A tryptophan on a loop, just ahead of a cysteine, a leucine and a proline, marks this binding site on a redoxin from Hyphomicrobiales. Our binder is a 69-residue miniprotein. Every structure and binding outcome here comes from computation rather than measurement.

Target: MRWLAFTLATLTVAVGPALADPPQNFVLRETPAPVPELQFTDGEGKPQTLADFRGKVALLNIWATWCLPCRKEMPTLDRLQATLGGSDFEVVALSIDRGGAEVVKKFYTDIGIQHLSIHIDSSGKAGFALATAGLPTTLLIDRQGQELGRLIGPAEWDAPDMVAFLKSIIARKEGHLSPPHQKDQPL

Starting binder, our first working design: QLPKEQAIENLEFVAEQFKAFREANPDLGDSDDEIEEDFDEFLLLFYGRGIEDPELYKRLLKKVRKALQ

The two are predicted to dock like this:
């Protein structure tokens, strides 16, 4: 008597590429999501949108000069920009200050910010649209302009574990995300 | 999540933070109604929410008004 045990091996497709683990406070989405359209300006008043950063991994930080925890983390974002900034990555520090670029320029000068660019939404709409849990809120945006995840509250952005995590995201150079089951190469 | 010292129930931190908000916006009015409107806007921007507990709101508003004196 011959038993053909037909074990249906359920092919469980492994979900999620093996990225470097996000630091404890950073929350990755299961699926990248579209980011609402934002219209803002640079430090000279020229119109900008998130489309200007397509092709780069963008770290979108929603902040204000009056926000004390935002002030505390801003030097760490500046050092992160100095370390990782370039053709593949940018810190987009988007101020919602009603005083606009002049308030941000003074603040950057006062605390010695050297590498961050200026981005302004004086209407505050970015705060209500993206920072729904308050300030600061920071979104990680892929090269196609979709949100990969976010961190609510301040962080040490130049800490070794944060830098390693962000480098793992930057190393994914495709024009789109690979399917979750296939991917990924740890750094 | 924000650190515990930044919680909305921390009256001293809330007052310090609102004072910084006011200092960054020097054109704001000083009447009680104008300060309350600014405090409500500040709560929505900084905390992402208002205060549902009326007793906590009253205590906070009293604290922040004192901090502006």
């Amino acid at each position: 008597m011959r038993w053909l045990a037909f074990t249906l091996a359920t092919l469980t497709v492994a979900v999620g590429p093996a990225l470097a683990d996000p630091p404890q406070n950073f929350v990755l989405r299961e699926t990248p999501a579209p980011v609402p359209e934002l219209q803002f300006t640079d430090g000279e008043g020229k119109p900008q949108t998130l489309a200007d950063f397509r092709g780069k991994v963008a770290l979108l930080n929603i902040w204000a000069t009056w926000c004390l925890p935002c002030r505390k983390e801003m030097p760490t974002l500046d050092r992160l920009q100095a370390t990782l900034g370039g053709s593949d990555f940018e810190v987009v520090a988007l101020s919602i200050d009603r005083g606009g670029a002049e308030v941000v320029k003074k603040f950057y000068t006062d605390i010695g910010i050297q590498h961050l660019s200026i981005h302004i939404d004086s209407s505050g709409k970015a705060g209500f649209a993206l920072a729904t849990a308050g300030l600061p809120t920071t979104l990680l945006i892929d090269r196609q302009g979709q949100e990969l995840g976010r961190l609510i509250g301040p962080a040490e952005w130049d800490a070794p574990d944060m830098v390693a995590f962000l480098k793992s995201i930057i190393a994914r150079k495709e024009g789109h995300l690979s399917p979750p089951h296939q991917k990924d190469q740890p750094l | 999540q924000l650190p515990k010292e930044q919680a909305i129930e921390n009256l001293e931190f809330v007052a310090e933070q609102f004072k910084a908000f006011r200092e960054a916006n020097p054109d704001l009015g000083d009447s009680d109604d104008e300060i309350e409107e600014d405090f409500d806007e500040f709560l929505l921007l900084f905390y992402g929410r208002g205060i549902e507990d009326p007793e906590l709101y009253k205590r906070l508003l009293k604290k922040v008004r004192k901090a502006l004196q």

With glutamine 1 to asparagine, phenylalanine 46 to isoleucine and glycine 48 to alanine, does the binder become less sticky? Yes, far less, the prediction says, and no reliable pose emerges. Binder Phe46 normally rests on the target's Trp66, Cys67 and Pro69, with a backbone hydrogen bond to Leu135. Branched isoleucine may fill that space poorly, though the other changes could share the blame.

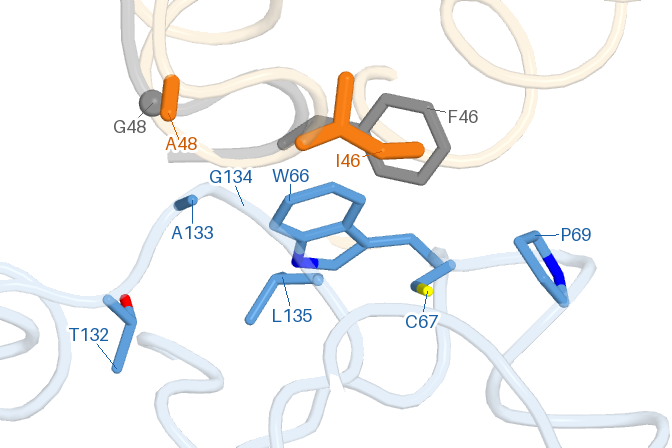
Phenylalanine 46 to isoleucine and glycine 48 to alanine, old side chains gray and new orange, with target residues including Trp66 and Leu135 in blue. These views use one predicted model apiece and draw its polar contacts as dashes; the text goes by what most predictions agree on, which may be fewer bonds.

What is the net effect of glutamate 41 to histidine, leucine 44 to arginine and glycine 48 to serine? A large predicted loss, with no dependable placement. Binder Leu44 lies against target Phe128, and charged arginine is plausibly a poor substitute in that oily contact.

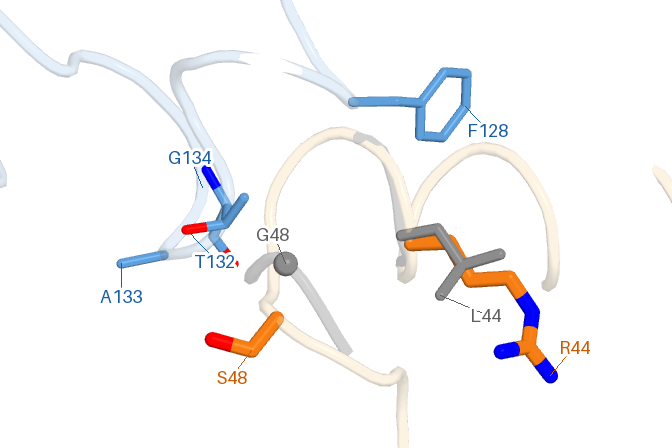
Glycine 48 to serine and leucine 44 to arginine, overlaid on the earlier pose near target Phe128 and Ala133.

Is a variant with glutamine 17 to leucine, phenylalanine 42 to isoleucine and glycine 48 to alanine tighter or looser? Far looser as modelled, its position uncertain. Leucine's side chain cannot reproduce Gln17's hydrogen bonding to the target backbone at Trp66 and Leu68, and Phe42's ring no longer meets Trp66. Every variant so far also replaces binder Gly48, whose flexibility its loop may need.

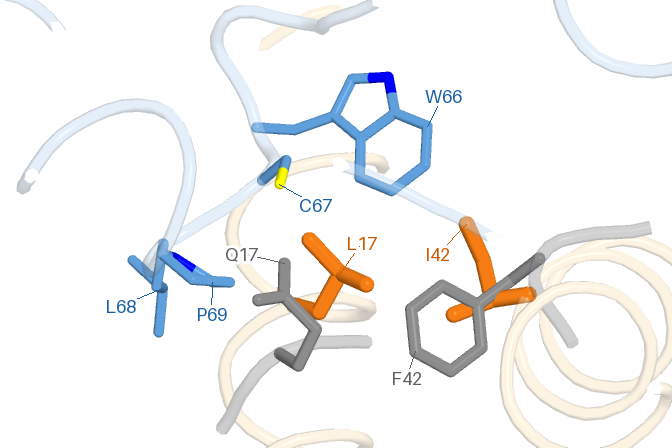
Glutamine 17 to leucine and phenylalanine 42 to isoleucine, overlaid on the earlier pose near target Trp66 and Leu68.

Are leucine 2 to serine, alanine 20 to phenylalanine and glutamate 41 to aspartate likely to strengthen binding? No, they are predicted to weaken it greatly. Binder Phe20 reaches target Leu68 as well as Trp66, but the pose shifts and binder Gln6 leaves target Pro69. The larger ring may push the binder out of position.

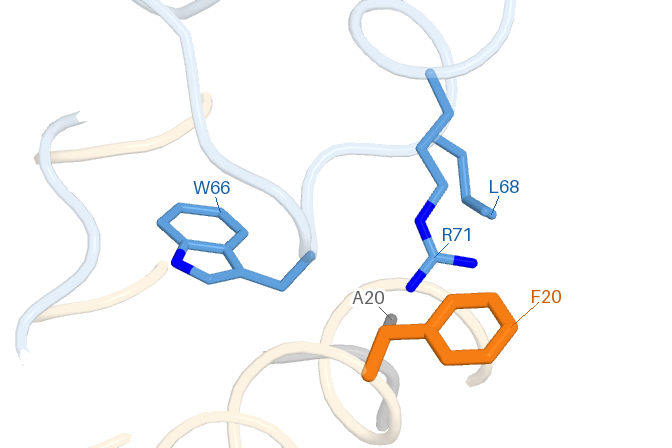
Alanine 20 to phenylalanine, beside target Trp66, Leu68 and Arg71.

Tighter or looser after glutamine 6 to alanine and leucine 28 to aspartate? Neither, really, by prediction, so we keep the starting design. Target Arg98 gains a salt bridge from binder Asp28 and a hydrogen bond from Asn25, while Ala6 gives up the contact with target Pro69. Gain and loss may cancel.

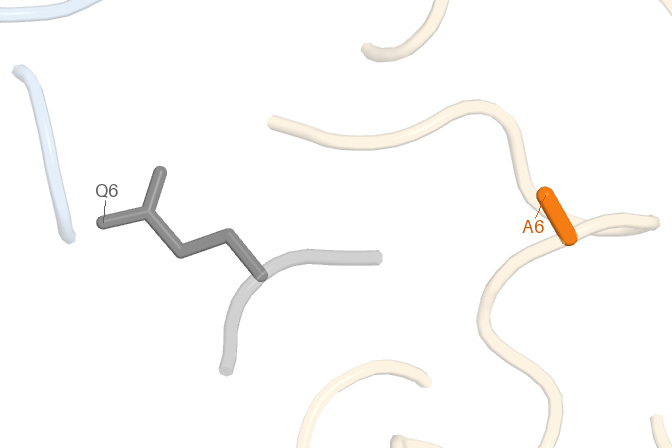
Glutamine 6 to alanine, with the old binder laid onto the new pose.

Do glutamine 1 to methionine, glutamate 41 to serine and phenylalanine 46 to tyrosine leave binding intact? No, predicted binding suffers badly, and no convincing complex forms. Tyrosine adds a hydroxyl to the ring that meets target Trp66, Cys67 and Pro69. If this change is responsible, the earlier isoleucine result suggests a spot particular about shape.

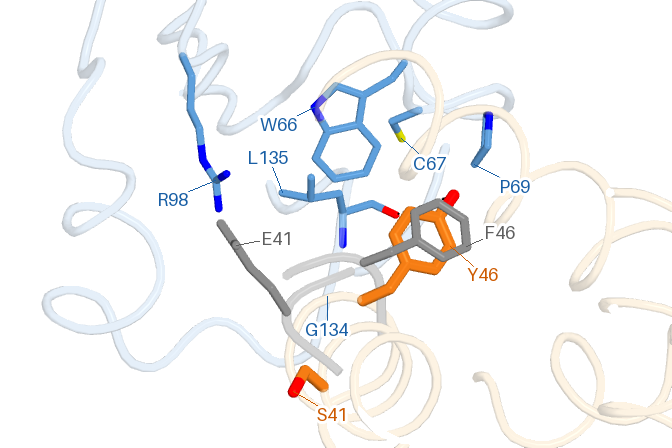
Phenylalanine 46 to tyrosine and glutamate 41 to serine, with target Trp66, Pro69 and Arg98.

Does the binder lose its grip with glutamine 1 to glutamate, alanine 20 to serine and leucine 45 to phenylalanine? Yes, its computed grip is far weaker and its placement unclear. Binder Leu45 fits among target Trp66, Ile96 and Phe128, where phenylalanine may be too bulky. Serine also brings a polar group to alanine's nonpolar contact with Trp66.

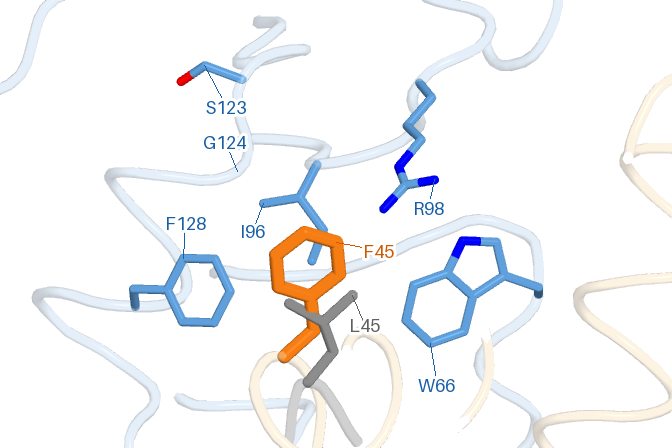
Leucine 45 to phenylalanine, among target Trp66, Ile96 and Phe128.

What do phenylalanine 21 to leucine and asparagine 25 to aspartate do on balance? They bring a large predicted loss, without a trustworthy pose. Aspartate might attract target Arg98, but binder Phe21's ring is gone from Trp66, and leucine may not cover that flat surface as well.

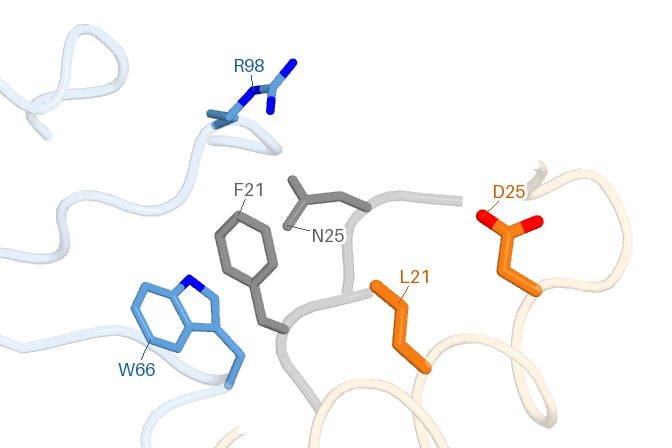
Phenylalanine 21 to leucine and asparagine 25 to aspartate, overlaid on the earlier pose near target Trp66 and Arg98.

Against the working design, is alanine 24 to valine with asparagine 25 to glutamate tighter or looser? Much looser in the prediction, which settles on no clear arrangement. Binder Ala24 sits against target Trp66, so valine's branches may crowd the ring, although the new charge next door could also matter.

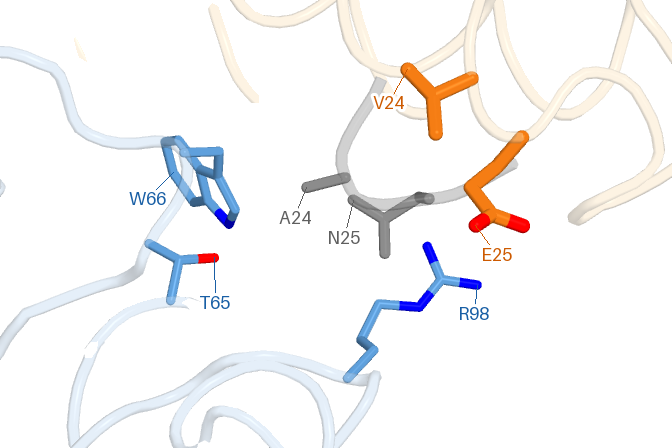
Alanine 24 to valine and asparagine 25 to glutamate, overlaid on the earlier pose near target Trp66 and Arg98.

Should we expect stronger binding from asparagine 25 to aspartate and tyrosine 47 to asparagine? No, predicted binding is far weaker, with no credible pose. Asn25 only grazes target Trp66 and Arg98, and Tyr47 only brushes target Ala133 and Gly134, so contacts explain little. An acid at binder position 25 again accompanies a loss, though never alone.

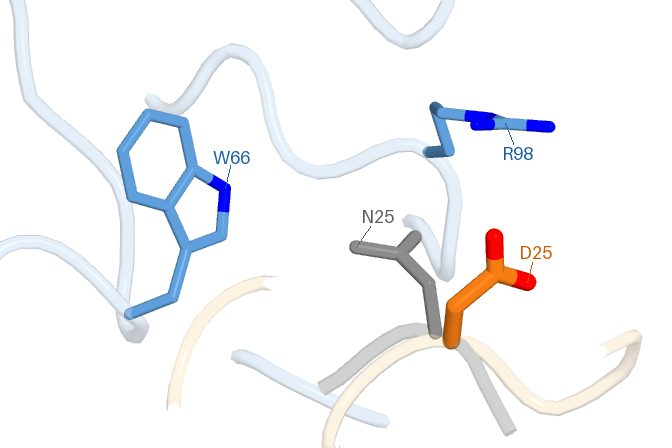
Asparagine 25 to aspartate, overlaid on the earlier pose near target Trp66 and Arg98.

Tighter or looser after alanine 24 to isoleucine and glutamate 41 to lysine? Far looser as computed, and the binder cannot be placed reliably. Isoleucine, like valine, may crowd target Trp66, while lysine may repel nearby target Arg98.

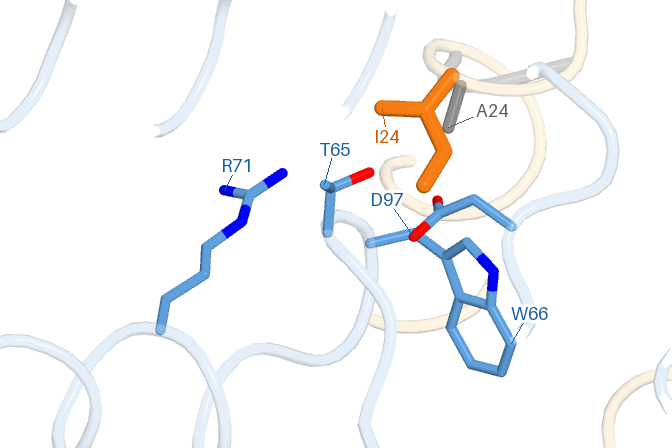
Alanine 24 to isoleucine, overlaid on the earlier pose near target Thr65 and Trp66.

Do glutamine 6 to tyrosine and glutamate 16 to alanine leave binding intact? Yes, and they are predicted to improve it, making this the working design. Binder Tyr6 keeps the contact with target Pro69 and adds Pro154, and aromatic rings generally sit well against proline. Ala16 largely lets go of target Leu68, but binder Phe13 now meets Leu68 and Pro69, and binder Leu2 reaches target Ile152. The wider nonpolar contact probably helps, though neither change earns sole credit.

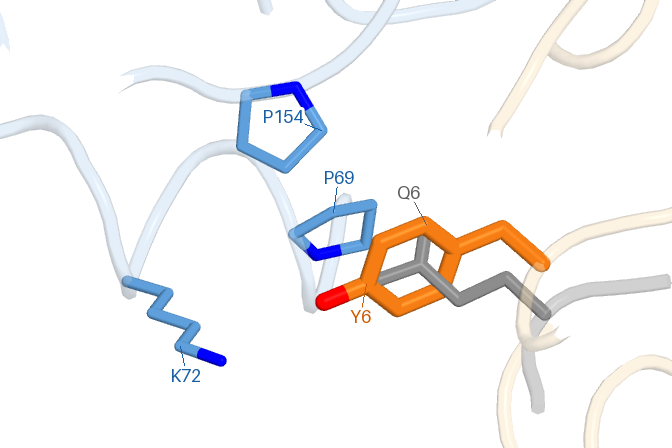
Glutamine 6 to tyrosine, with target Pro69, Lys72 and Pro154.

With tyrosine 6 to glutamine and glutamine 17 to leucine, is the binder less sticky? Yes, far less by prediction, and its pose is in doubt. It loses both the ring spanning the target's prolines and the amide bonded to the target's backbone. Both variants carrying Leu17 fare badly, which suggests that amide matters.

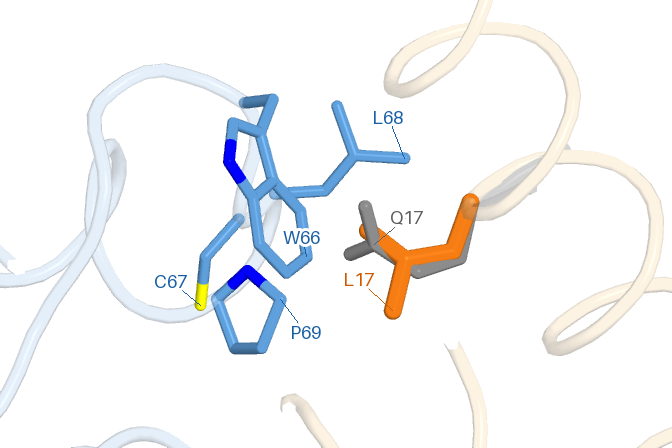
Glutamine 17 to leucine, overlaid on the earlier pose near target Trp66 and Leu68.

What is the net effect of alanine 7 to serine, leucine 11 to glutamate and arginine 22 to methionine? A predicted gain, and all three join the working design. None of these positions steadily touches the target before or after, so contacts do not explain it. An effect on the binder's own fold is possible.

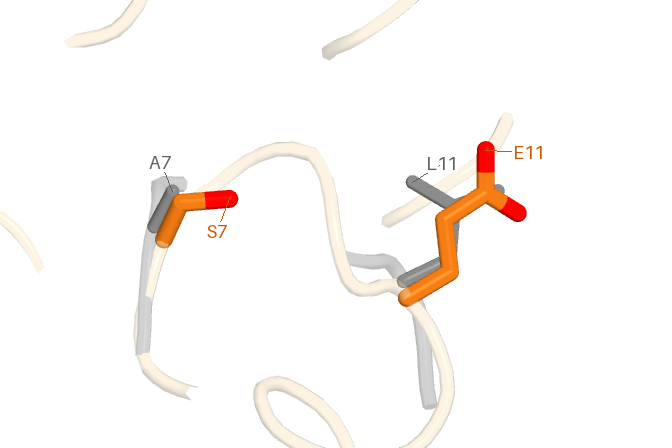
Alanine 7 to serine and leucine 11 to glutamate on the binder.

Is a variant with alanine 24 to asparagine and tyrosine 47 to valine tighter or looser? Far looser, as modelled. Asn24 still meets target Trp66, and Val47 remains marginal. Elsewhere, binder Glu5 gains a salt bridge to target Lys72 and Ala20 moves from target Leu68 to Trp66, but binder Leu2 and Phe46 lose their packing against Ile152 and Leu135, respectively. A larger residue at 24 may tilt the interface.

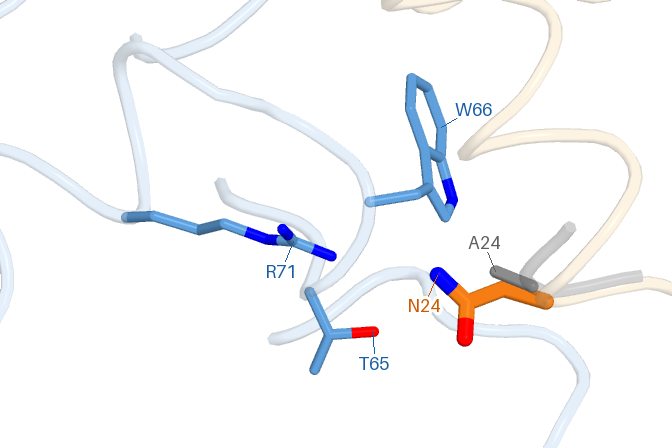
Alanine 24 to asparagine, beside target Thr65, Trp66 and Arg71.

Are glutamine 17 to threonine and asparagine 25 to glutamine likely to strengthen binding? No, they are expected to weaken it. Thr17 still touches target Leu68 but loses the hydrogen bonding to the backbone, probably because it is too short. Binder Leu44 also leaves target Phe128, and Gln25's new hydrogen bond to target Arg98 apparently cannot compensate.

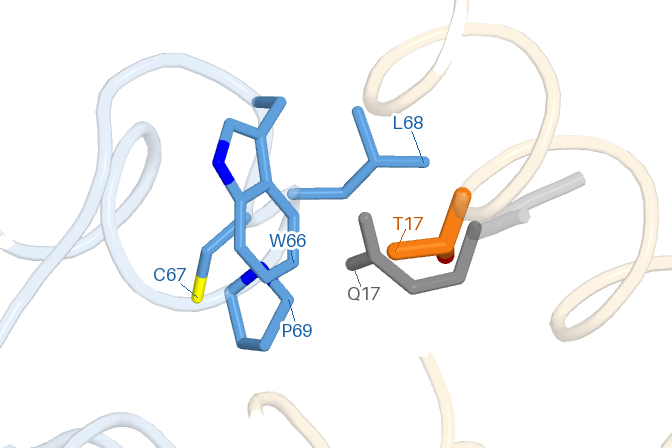
Glutamine 17 to threonine, beside target Trp66, Cys67 and Leu68.

Tighter or looser after proline 3 to serine and alanine 20 to tryptophan? Looser, the prediction says. Ser3 drops proline's contact with target Pro154. Trp20 spreads over target Trp66, Leu68 and Arg71, yet binder Leu2, Phe13 and Gln17 lose packing against Ile152, Pro69 and Leu68, respectively. As with phenylalanine here, more local contact seems to cost contact elsewhere.

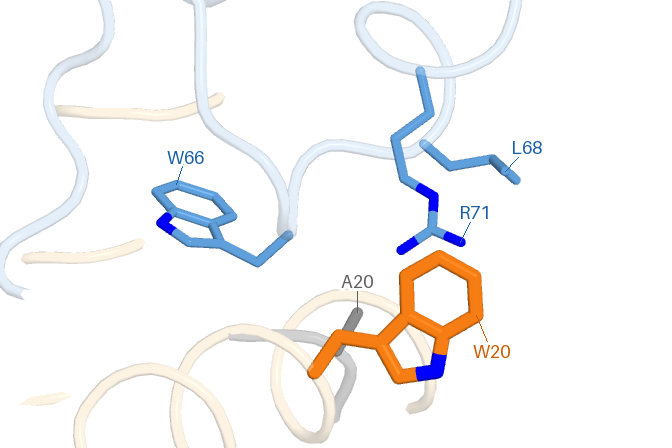
Alanine 20 to tryptophan, beside target Trp66, Leu68 and Arg71.

The best design, predicted to bind far better than the start and with a confidently modelled interface, carries glutamine 6 to tyrosine, alanine 7 to serine, leucine 11 to glutamate, glutamate 16 to alanine and arginine 22 to methionine.

Its sequence: QLPKEYSIENEEFVAAQFKAFMEANPDLGDSDDEIEEDFDEFLLLFYGRGIEDPELYKRLLKKVRKALQ

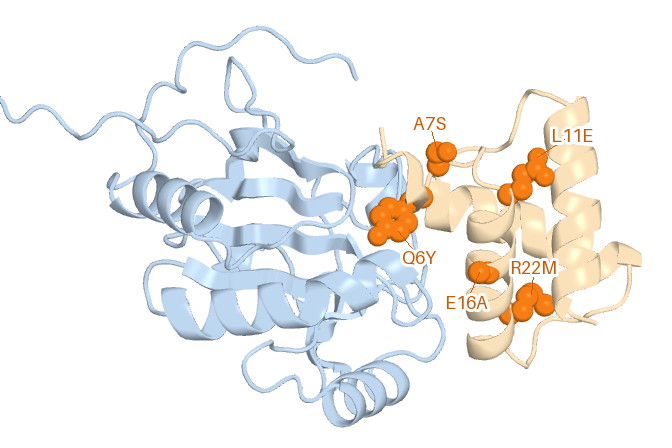
The final complex, target pale blue and binder pale orange, with side chains that differ from the start as orange spheres.

So what does this target want? The predictions favor surrounding its Trp66 with nonpolar binder side chains: phenylalanines at 21, 42 and 46, leucine at 45 and a small alanine at 24, with Leu44 covering target Phe128. They favor hydrogen bonds to the target's backbone, from the Gln17 side chain and the Phe46 backbone. They also favor extending the interface, with binder Tyr6 across target Pro69 and Pro154, Phe13 and Ala20 on target Leu68, and Leu2 and Pro3 on target Ile152 and Pro154. Binder Asp27 pairs with target Arg98, though variants that add polar contacts to that arginine show no net gain.

The predictions lean against bulk at binder positions 20 and 24, an acid at 25, and replacing Gln17, Gly48 or the central phenylalanines and leucines. Because these changes always come in groups, each caution remains an inference.